# Mutating a nanobody against a DUF4180 domain-containing protein

The starting design is a nanobody modelled against a DUF4180 domain-containing protein from Cytophagales. All structures and binding effects here are computed, not measured.

Target sequence: MNHSLHNINGQVIAELHANGTIIRDAQQFLEIMMNLPADKMVIHQACIDESFFDLRSGLAGEILQKVVNYSRQLGIVGDFSSYESKSLRDFIRESNKSNTVVFVSTLGDALKRLSA

Starting nanobody: EVQLVESGGGLVQAGGSLRLSCAASGFTFSSYIMGWYRQAPGKQRVVVASILKNGNTDYPDSVKGRFTISRDNAKNTVYLQMNSLKPEDTAVYYCAKIPSGSKPLFHWGQGTQVTVSS

Folding the sequences together gives this model.
Amino acid sequence: MNHSLHNINGQVIAELHANGTIIRDAQQFLEIMMNLPADKMVIHQACIDESFFDLRSGLAGEILQKVVNYSRQLGIVGDFSSYESKSLRDFIRESNKSNTVVFVSTLGDALKRLSA
Amino acid sequence: EVQLVESGGGLVQAGGSLRLSCAASGFTFSSYIMGWYRQAPGKQRVVVASILKNGNTDYPDSVKGRFTISRDNAKNTVYLQMNSLKPEDTAVYYCAKIPSGSKPLFHWGQGTQVTVSS
């Protein structure tokens, strides 16, 4: 698994590096999460299947449940402004109220939120 | 001191079964998620089973249906039942204490070798 480690204020955060989509279901996500050498991880939007951003697929809910069940934190870096679904925008806004799963536009913002 | 001691590895023919055990000490066993990882020669160590405090389990697709993790909180022991073994299951198997929080992320045992011959 290709990754970089970031040490922010003594907290280790793993940034996943991938060429294209490598997370197509919640089981693949769990395997990646549990194989990274940190309990805080950042992924880039392109790494995760687009169905994550269609709430009817159930993928977002399943992934968030794995993050919570395993006491982990997740940052997703990308551009979410083009999504028109109200339910997705509401989901992102609610998720961003905490630091468990955050949707941000830059790596720096992800690192800040996960190290808070 | 956290200690994890794996046992039960060995040589087995394809299609066979093995049961691994991991004796844990030095921490409140029932308060932690436990896991089994494996490392084949030249490969990264990867998860093959995890068990939550409440007993719920997760498996990667490569072993789902063949491997079963269980725990006995009274004996501070976690087990891995491996059935229908394949040559690609050949690896050193490690027991892991999986913490919530940042330090340390994992504690590992010394590992037990599993070799599956065709």

Numbering is sequential along each chain, not by an antibody scheme, and residues belong to the nanobody unless labelled as the target's.

Ile33, Ser50, Leu52 and Asp58 surround target Tyr70, on a helix, and Asp58 forms a salt bridge with target Lys66. Framework residues and Ile98 meet the helical stretch around target Met34. CDR3, the third binding loop, hydrogen-bonds through its backbone to target loop residues Asp39 and Arg72. Each mutant is made from, and compared with, the best design so far, called the template.

## Leucine 52 to glutamine, serine 102 to arginine

Given these mutations, the model expects greatly diminished binding. Leu52 rests against target Asn69 and Tyr70, while Ser102 only grazes target Asp39. The mutant has no reliable placement. Lost hydrophobic packing is a plausible cause, but arginine could share the blame.

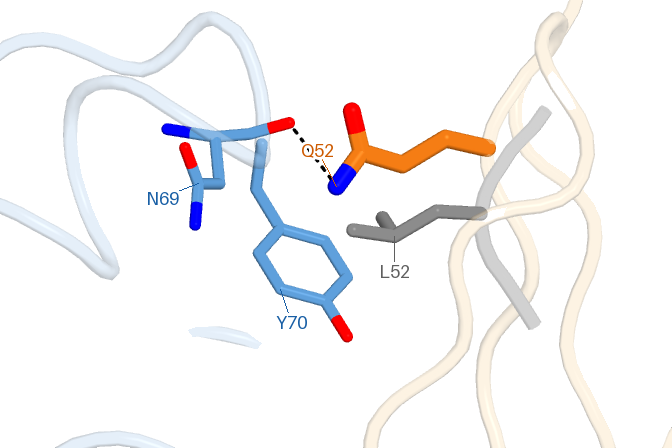
Leucine 52 to glutamine beside target Asn69 and Tyr70, with the old side chain gray, the new orange and target residues blue. In every panel, a dashed line is a polar contact in that particular model; a bond that most other predictions lack is treated as absent in the text.

## Isoleucine 98 to glycine

Predicted binding after this mutation deteriorates sharply. Ile98 lies against target Met34, and without it the model cannot settle on a complex. Glycine removes that hydrophobic contact and may also loosen CDR3.

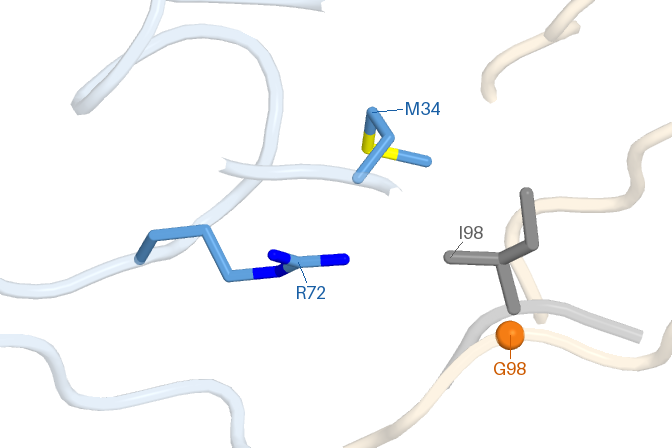
Isoleucine 98 to glycine, with target Met34 and Arg72.

## Proline 104 to glutamate

Here's the takeaway for glutamate: predicted binding improves. Neither residue holds a lasting contact with the target, so the contacts do not explain the gain. Glu104 joins the template.

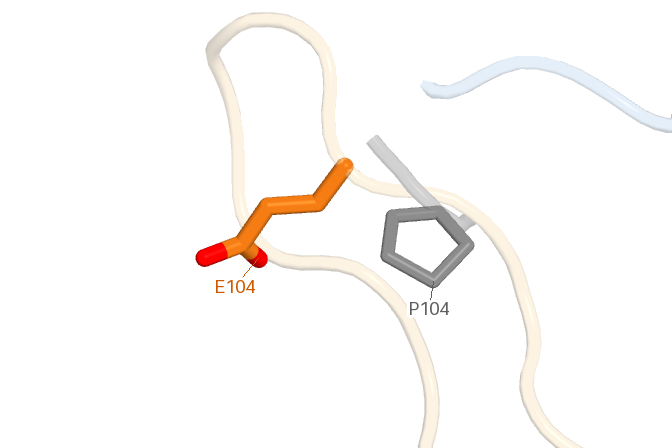
Proline 104 to glutamate, with no target residue near enough to draw.

## Isoleucine 33 to serine, tyrosine 59 to histidine

With this pair, the model expects diminished binding. Ser33 still meets target Tyr70, and His59 keeps the backbone hydrogen bond to target Gln27, but Pro99 loses its bond to target Arg72. Serine may also cover the aromatic ring less well, though neither mutation is tested alone.

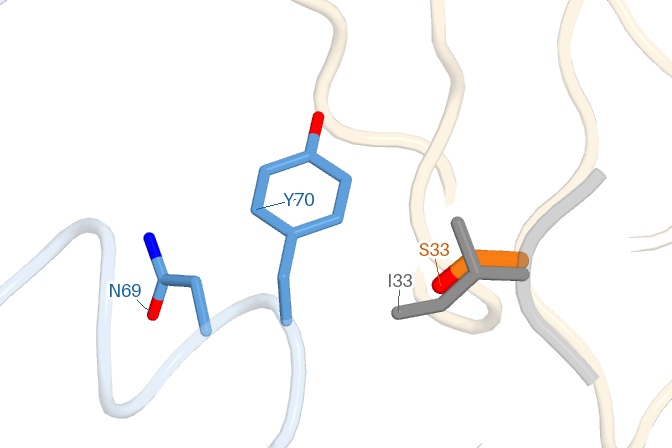
Isoleucine 33 to serine, with target Asn69 and Tyr70.

## Serine 50 to tyrosine, serine 100 to asparagine

Modelled binding after these mutations deteriorates severely, and no dependable complex emerges. In the template, Ser50 touches and hydrogen-bonds to target Tyr70, whereas Ser100 just brushes target Ser71 and Arg72. A bulky ring at position 50 may not fit.

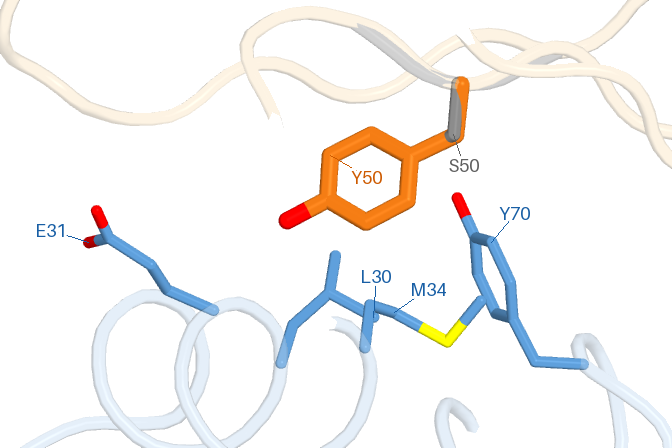
Serine 50 to tyrosine, with target Leu30, Glu31, Met34 and Tyr70.

## Aspartate 58 to leucine, glycine 101 to tyrosine

The takeaway here is that predicted binding falls steeply. Leucine cannot reproduce Asp58's salt bridge to target Lys66 or its hydrogen bond to target Tyr70, and tyrosine adds bulk near the target's loops. Either could explain why the mutant finds no convincing position.

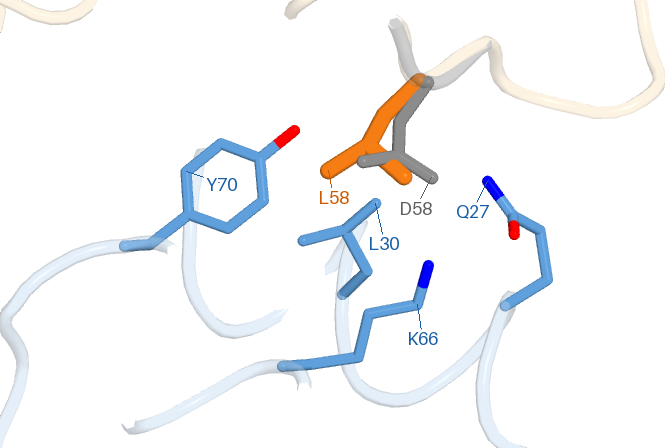
Aspartate 58 to leucine, overlaid on the template's pose, with target Gln27, Leu30, Lys66 and Tyr70.

## Serine 50 to valine, tyrosine 59 to serine

Given these two, the model expects essentially unaltered binding. Val50 gives up the hydrogen bond to target Tyr70 but stays against it, and Ser59 retains the backbone bond to target Gln27. New packing, of Val47 against target Asn35 and Phe106 against target Pro37, may compensate. The template stays.

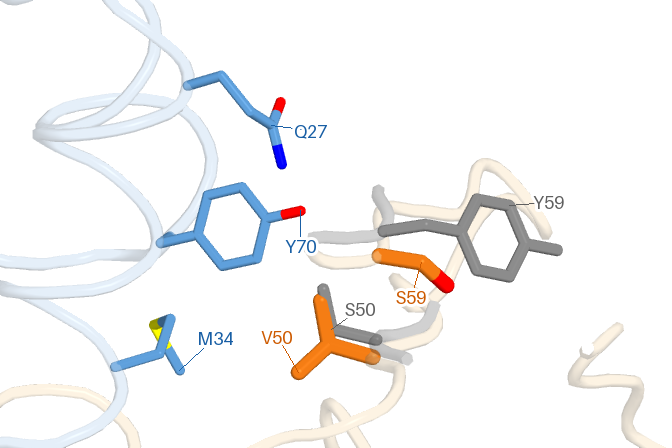
Serine 50 to valine and tyrosine 59 to serine, with target Gln27, Met34 and Tyr70.

## Asparagine 56 to aspartate, proline 99 to tyrosine

Computed binding after this pair improves. Position 56 has no persistent target contact either way, and Tyr99 preserves the backbone bond to target Arg72. Leu105 regains its starting contacts with target Pro37 and Ala38 and adds target Asp39, suggesting a better-seated CDR3. Both mutations enter the template, their contributions unresolved.

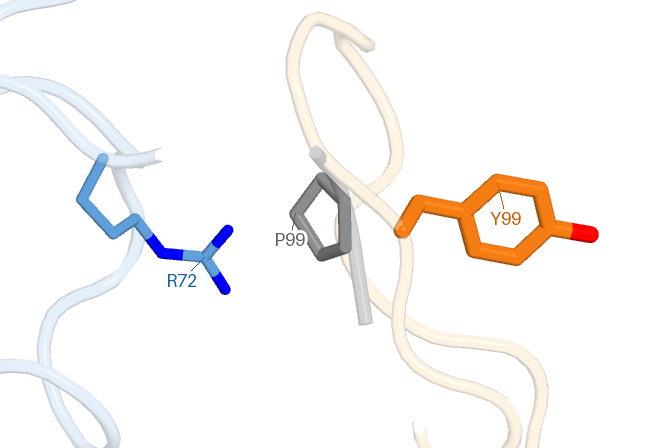
Proline 99 to tyrosine, with target Arg72.

## Serine 100 to asparagine

The takeaway for asparagine alone: predicted binding holds steady. Asn100 settles against target Ser71, which serine only skims, and is not kept. This tolerance points to Tyr50 as the likelier problem in the earlier pairing.

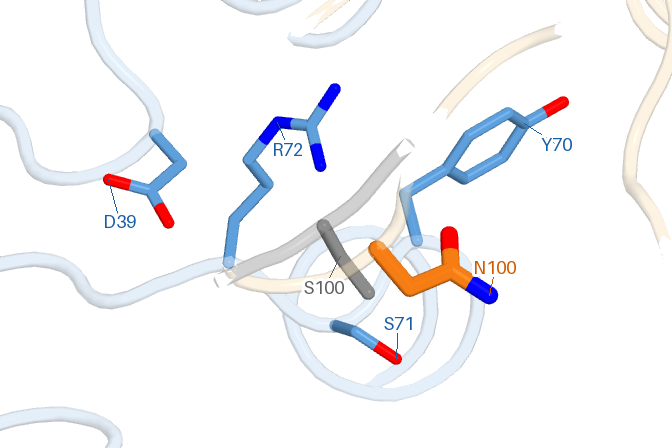
Serine 100 to asparagine, with target Asp39, Tyr70, Ser71 and Arg72.

## Leucine 52 to aspartate

Given aspartate here, the model expects much weaker binding and cannot place the nanobody reliably. A short, charged side chain is probably a poor substitute for leucine's hydrophobic surface against target Asn69 and Tyr70.

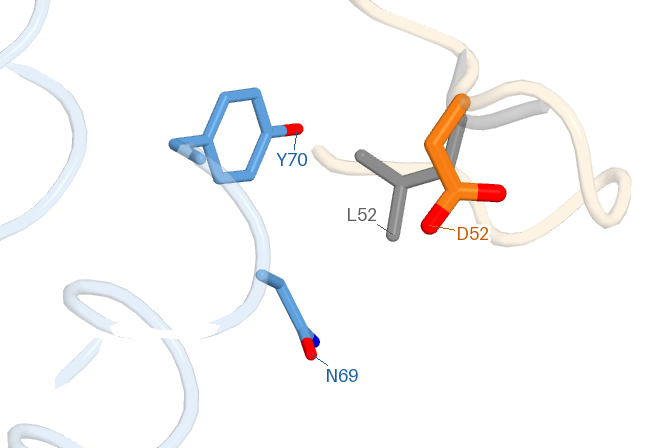
Leucine 52 to aspartate, overlaid on the template's pose, with target Asn69 and Tyr70.

## Leucine 52 to tyrosine, isoleucine 98 to tyrosine

Predicted binding with both tyrosines deteriorates greatly. Rings replace the branched side chains lying against target Asn69, Tyr70 and Met34, and the arrangement becomes uncertain. Crowding at either site could be responsible.

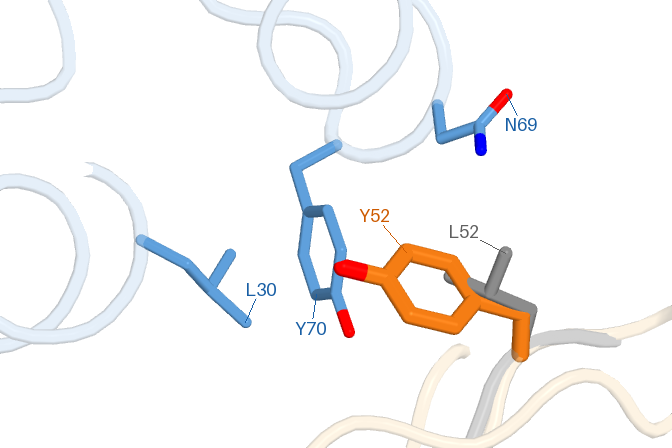
Leucine 52 to tyrosine, overlaid on the template's pose, with target Leu30, Asn69 and Tyr70.

## Tyrosine 99 to asparagine, glycine 101 to arginine

Here's the takeaway for this pair: modelled binding improves. The backbone bonds to target Arg72 and Asp39 persist, and Arg101 adds a hydrogen bond to target Gln73, although Val47 loses its packing against target Met34. The new bond may help, but so may Asn99. Both join the template.

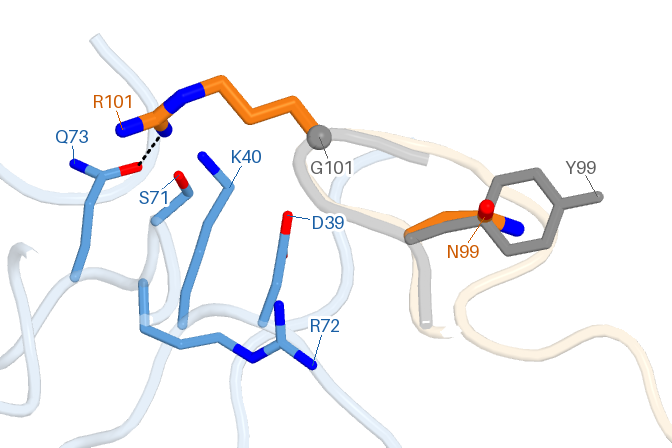
Glycine 101 to arginine and tyrosine 99 to asparagine, with target Asp39, Lys40, Ser71, Arg72 and Gln73.

## Aspartate 58 to tyrosine

With this mutation, the model expects sharply diminished binding. Tyr58 lies against target Gln27, Leu30 and Glu31 but forfeits the salt bridge to target Lys66 and the hydrogen bond to target Tyr70. Ser50 also stops packing against that ring. The new contacts apparently cannot replace those lost.

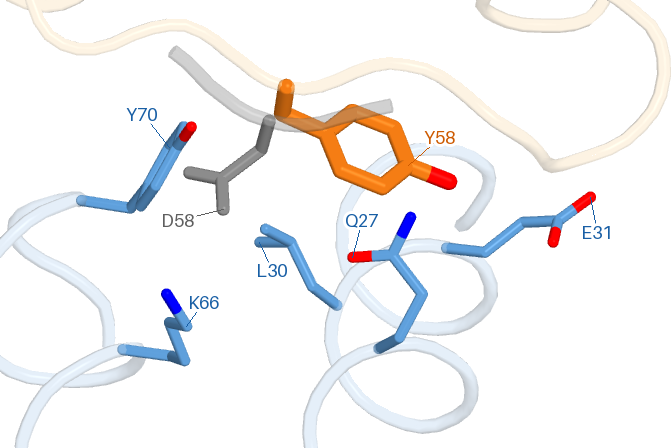
Aspartate 58 to tyrosine, with target Gln27, Leu30, Glu31, Lys66 and Tyr70.

## Arginine 101 to methionine, leucine 105 to aspartate

Computed binding after these mutations deteriorates badly, leaving no trustworthy placement. Methionine lacks arginine's polar tip for bonding to target Gln73. Leu105 covers target Pro37, Ala38, Asp39 and Arg72, so aspartate there may both lose packing and meet a like charge.

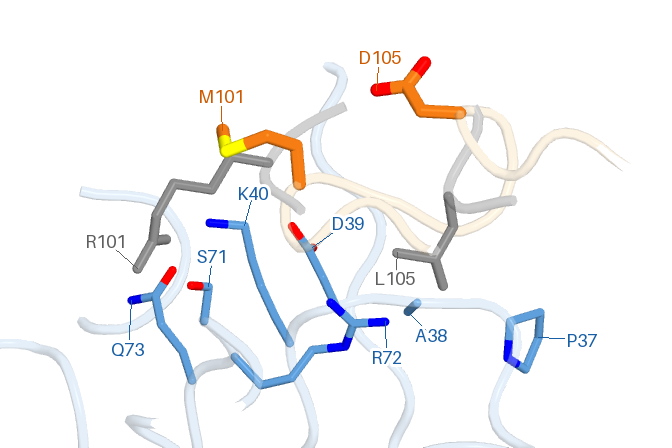
Arginine 101 to methionine and leucine 105 to aspartate, overlaid on the template's pose, with target Pro37 through Lys40 and Ser71 through Gln73.

## Serine 102 to asparagine

The takeaway for this swap: predicted binding holds steady. A glancing contact with target Asp39 gives way to a hydrogen bond with target Lys40, perhaps worth little in competition with water. The template is unchanged.

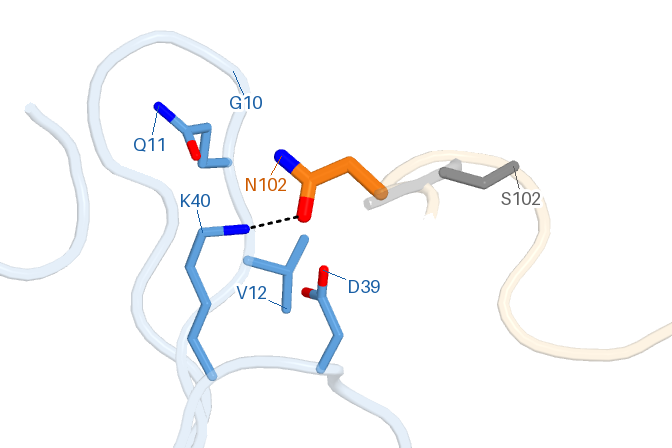
Serine 102 to asparagine, with target Gly10, Gln11, Val12, Asp39 and Lys40.

## Aspartate 58 to tyrosine, tyrosine 59 to threonine

Given both mutations, the model expects far weaker binding. The nanobody shifts, taking Tyr58 to target Ser71 and leaving Thr59 without a steady partner. Val46, Ser50 and Asn99 lose contacts with target Asn35, Tyr70 and Arg72, respectively, consistent with Asp58 anchoring the orientation.

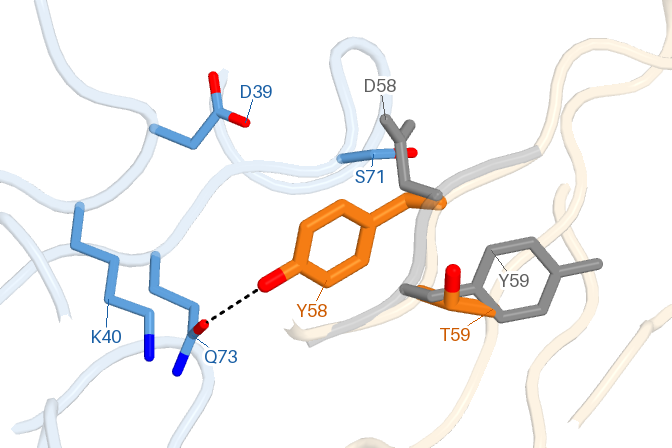
Aspartate 58 to tyrosine and tyrosine 59 to threonine, with the template overlaid on the new pose beside target Asp39, Lys40, Ser71 and Gln73.

## Isoleucine 98 to tyrosine, phenylalanine 106 to asparagine

Predicted binding after this pair deteriorates steeply. Tyr98 trades target Met34 for packing and hydrogen bonds with target Tyr70 and Arg72, while Asn99 loses its backbone bond to the latter. Asn106 lacks phenylalanine's faint contacts. Tyrosine may displace CDR3, though its effect is not isolated.

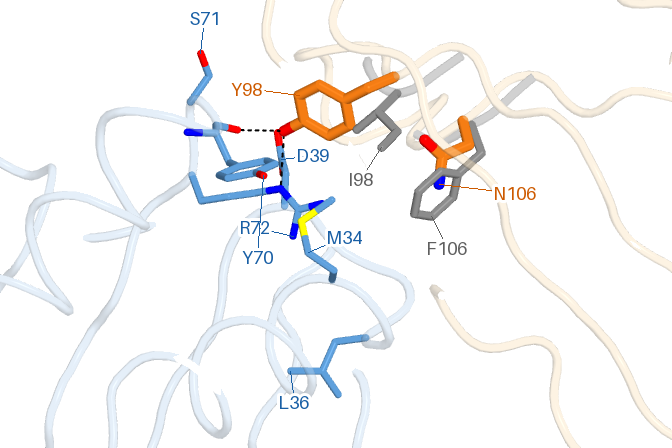
Isoleucine 98 to tyrosine and phenylalanine 106 to asparagine, with target residues including Met34, Tyr70 and Arg72.

## Arginine 101 to glycine, phenylalanine 106 to lysine

Here's the takeaway for these two: computed binding holds steady. Gly101 keeps the backbone bond to target Asp39 but loses the bond to target Gln73. Lys106 hydrogen-bonds to the backbone of target Met34. The effects may cancel or both be small, and neither mutation is kept.

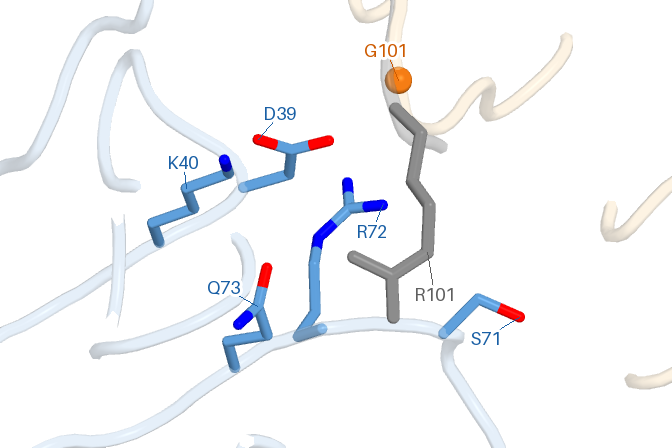
Arginine 101 to glycine, with target Asp39, Lys40, Ser71, Arg72 and Gln73.

## Leucine 52 to phenylalanine

Given phenylalanine, the model expects greatly diminished binding. Phe52 still meets target Asn69 and Tyr70, while Pro60 loses target Glu31 and Phe106 gains packing against target Met34. These changes hardly explain so large a drop, but leucine's shape may matter as well as its hydrophobicity.

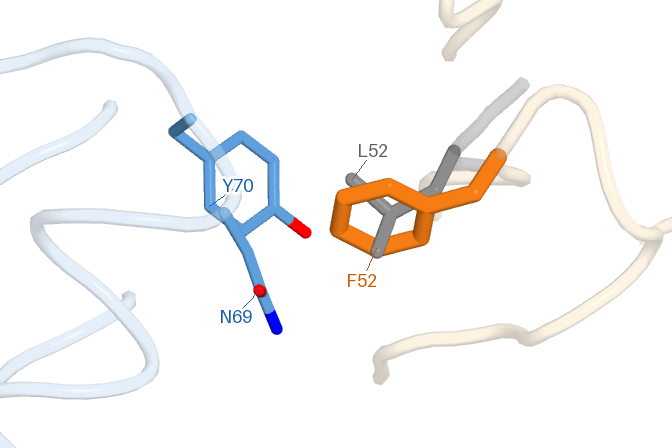
Leucine 52 to phenylalanine, with target Asn69 and Tyr70.

## The resulting design and what the target wants

The best design carries asparagine 56 to aspartate, proline 99 to asparagine, glycine 101 to arginine and proline 104 to glutamate. Its interface is confidently modelled, and its predicted binding is far better than the start's.

Final nanobody: EVQLVESGGGLVQAGGSLRLSCAASGFTFSSYIMGWYRQAPGKQRVVVASILKNGDTDYPDSVKGRFTISRDNAKNTVYLQMNSLKPEDTAVYYCAKINSRSKELFHWGQGTQVTVSS

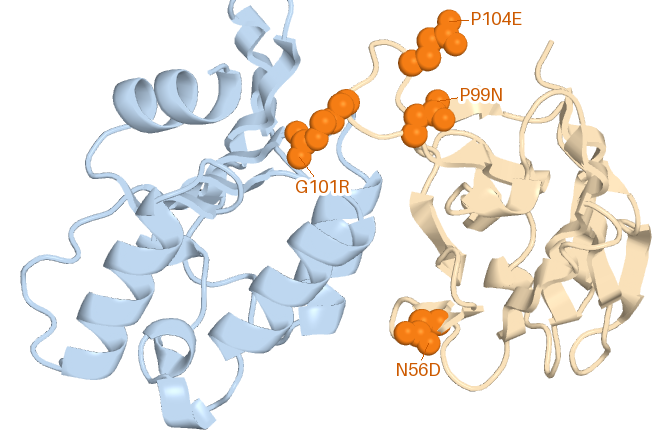
The whole complex, with the target pale blue, the nanobody pale orange and side chains differing from the start as orange spheres.

The predictions favor keeping the core intact: leucine at 52 against target Tyr70, aspartate at 58 linking target Lys66 and Tyr70, and isoleucine at 98 against target Met34. Paired mutations suggest, less firmly, a small residue at 50 and hydrophobic ones at 33 and 105. Positions 99 and 101 bond through their backbones and accept several side chains.

The modelled gains come from mutations outside that core, mostly in CDR3. Within it, the predictions argue against aromatic rings at 50, 52, 58 or 98, polar replacements for Leu52, and glycine at 98. New contacts appear to be worth little when they cost the existing hold on target Met34, Lys66 or Tyr70.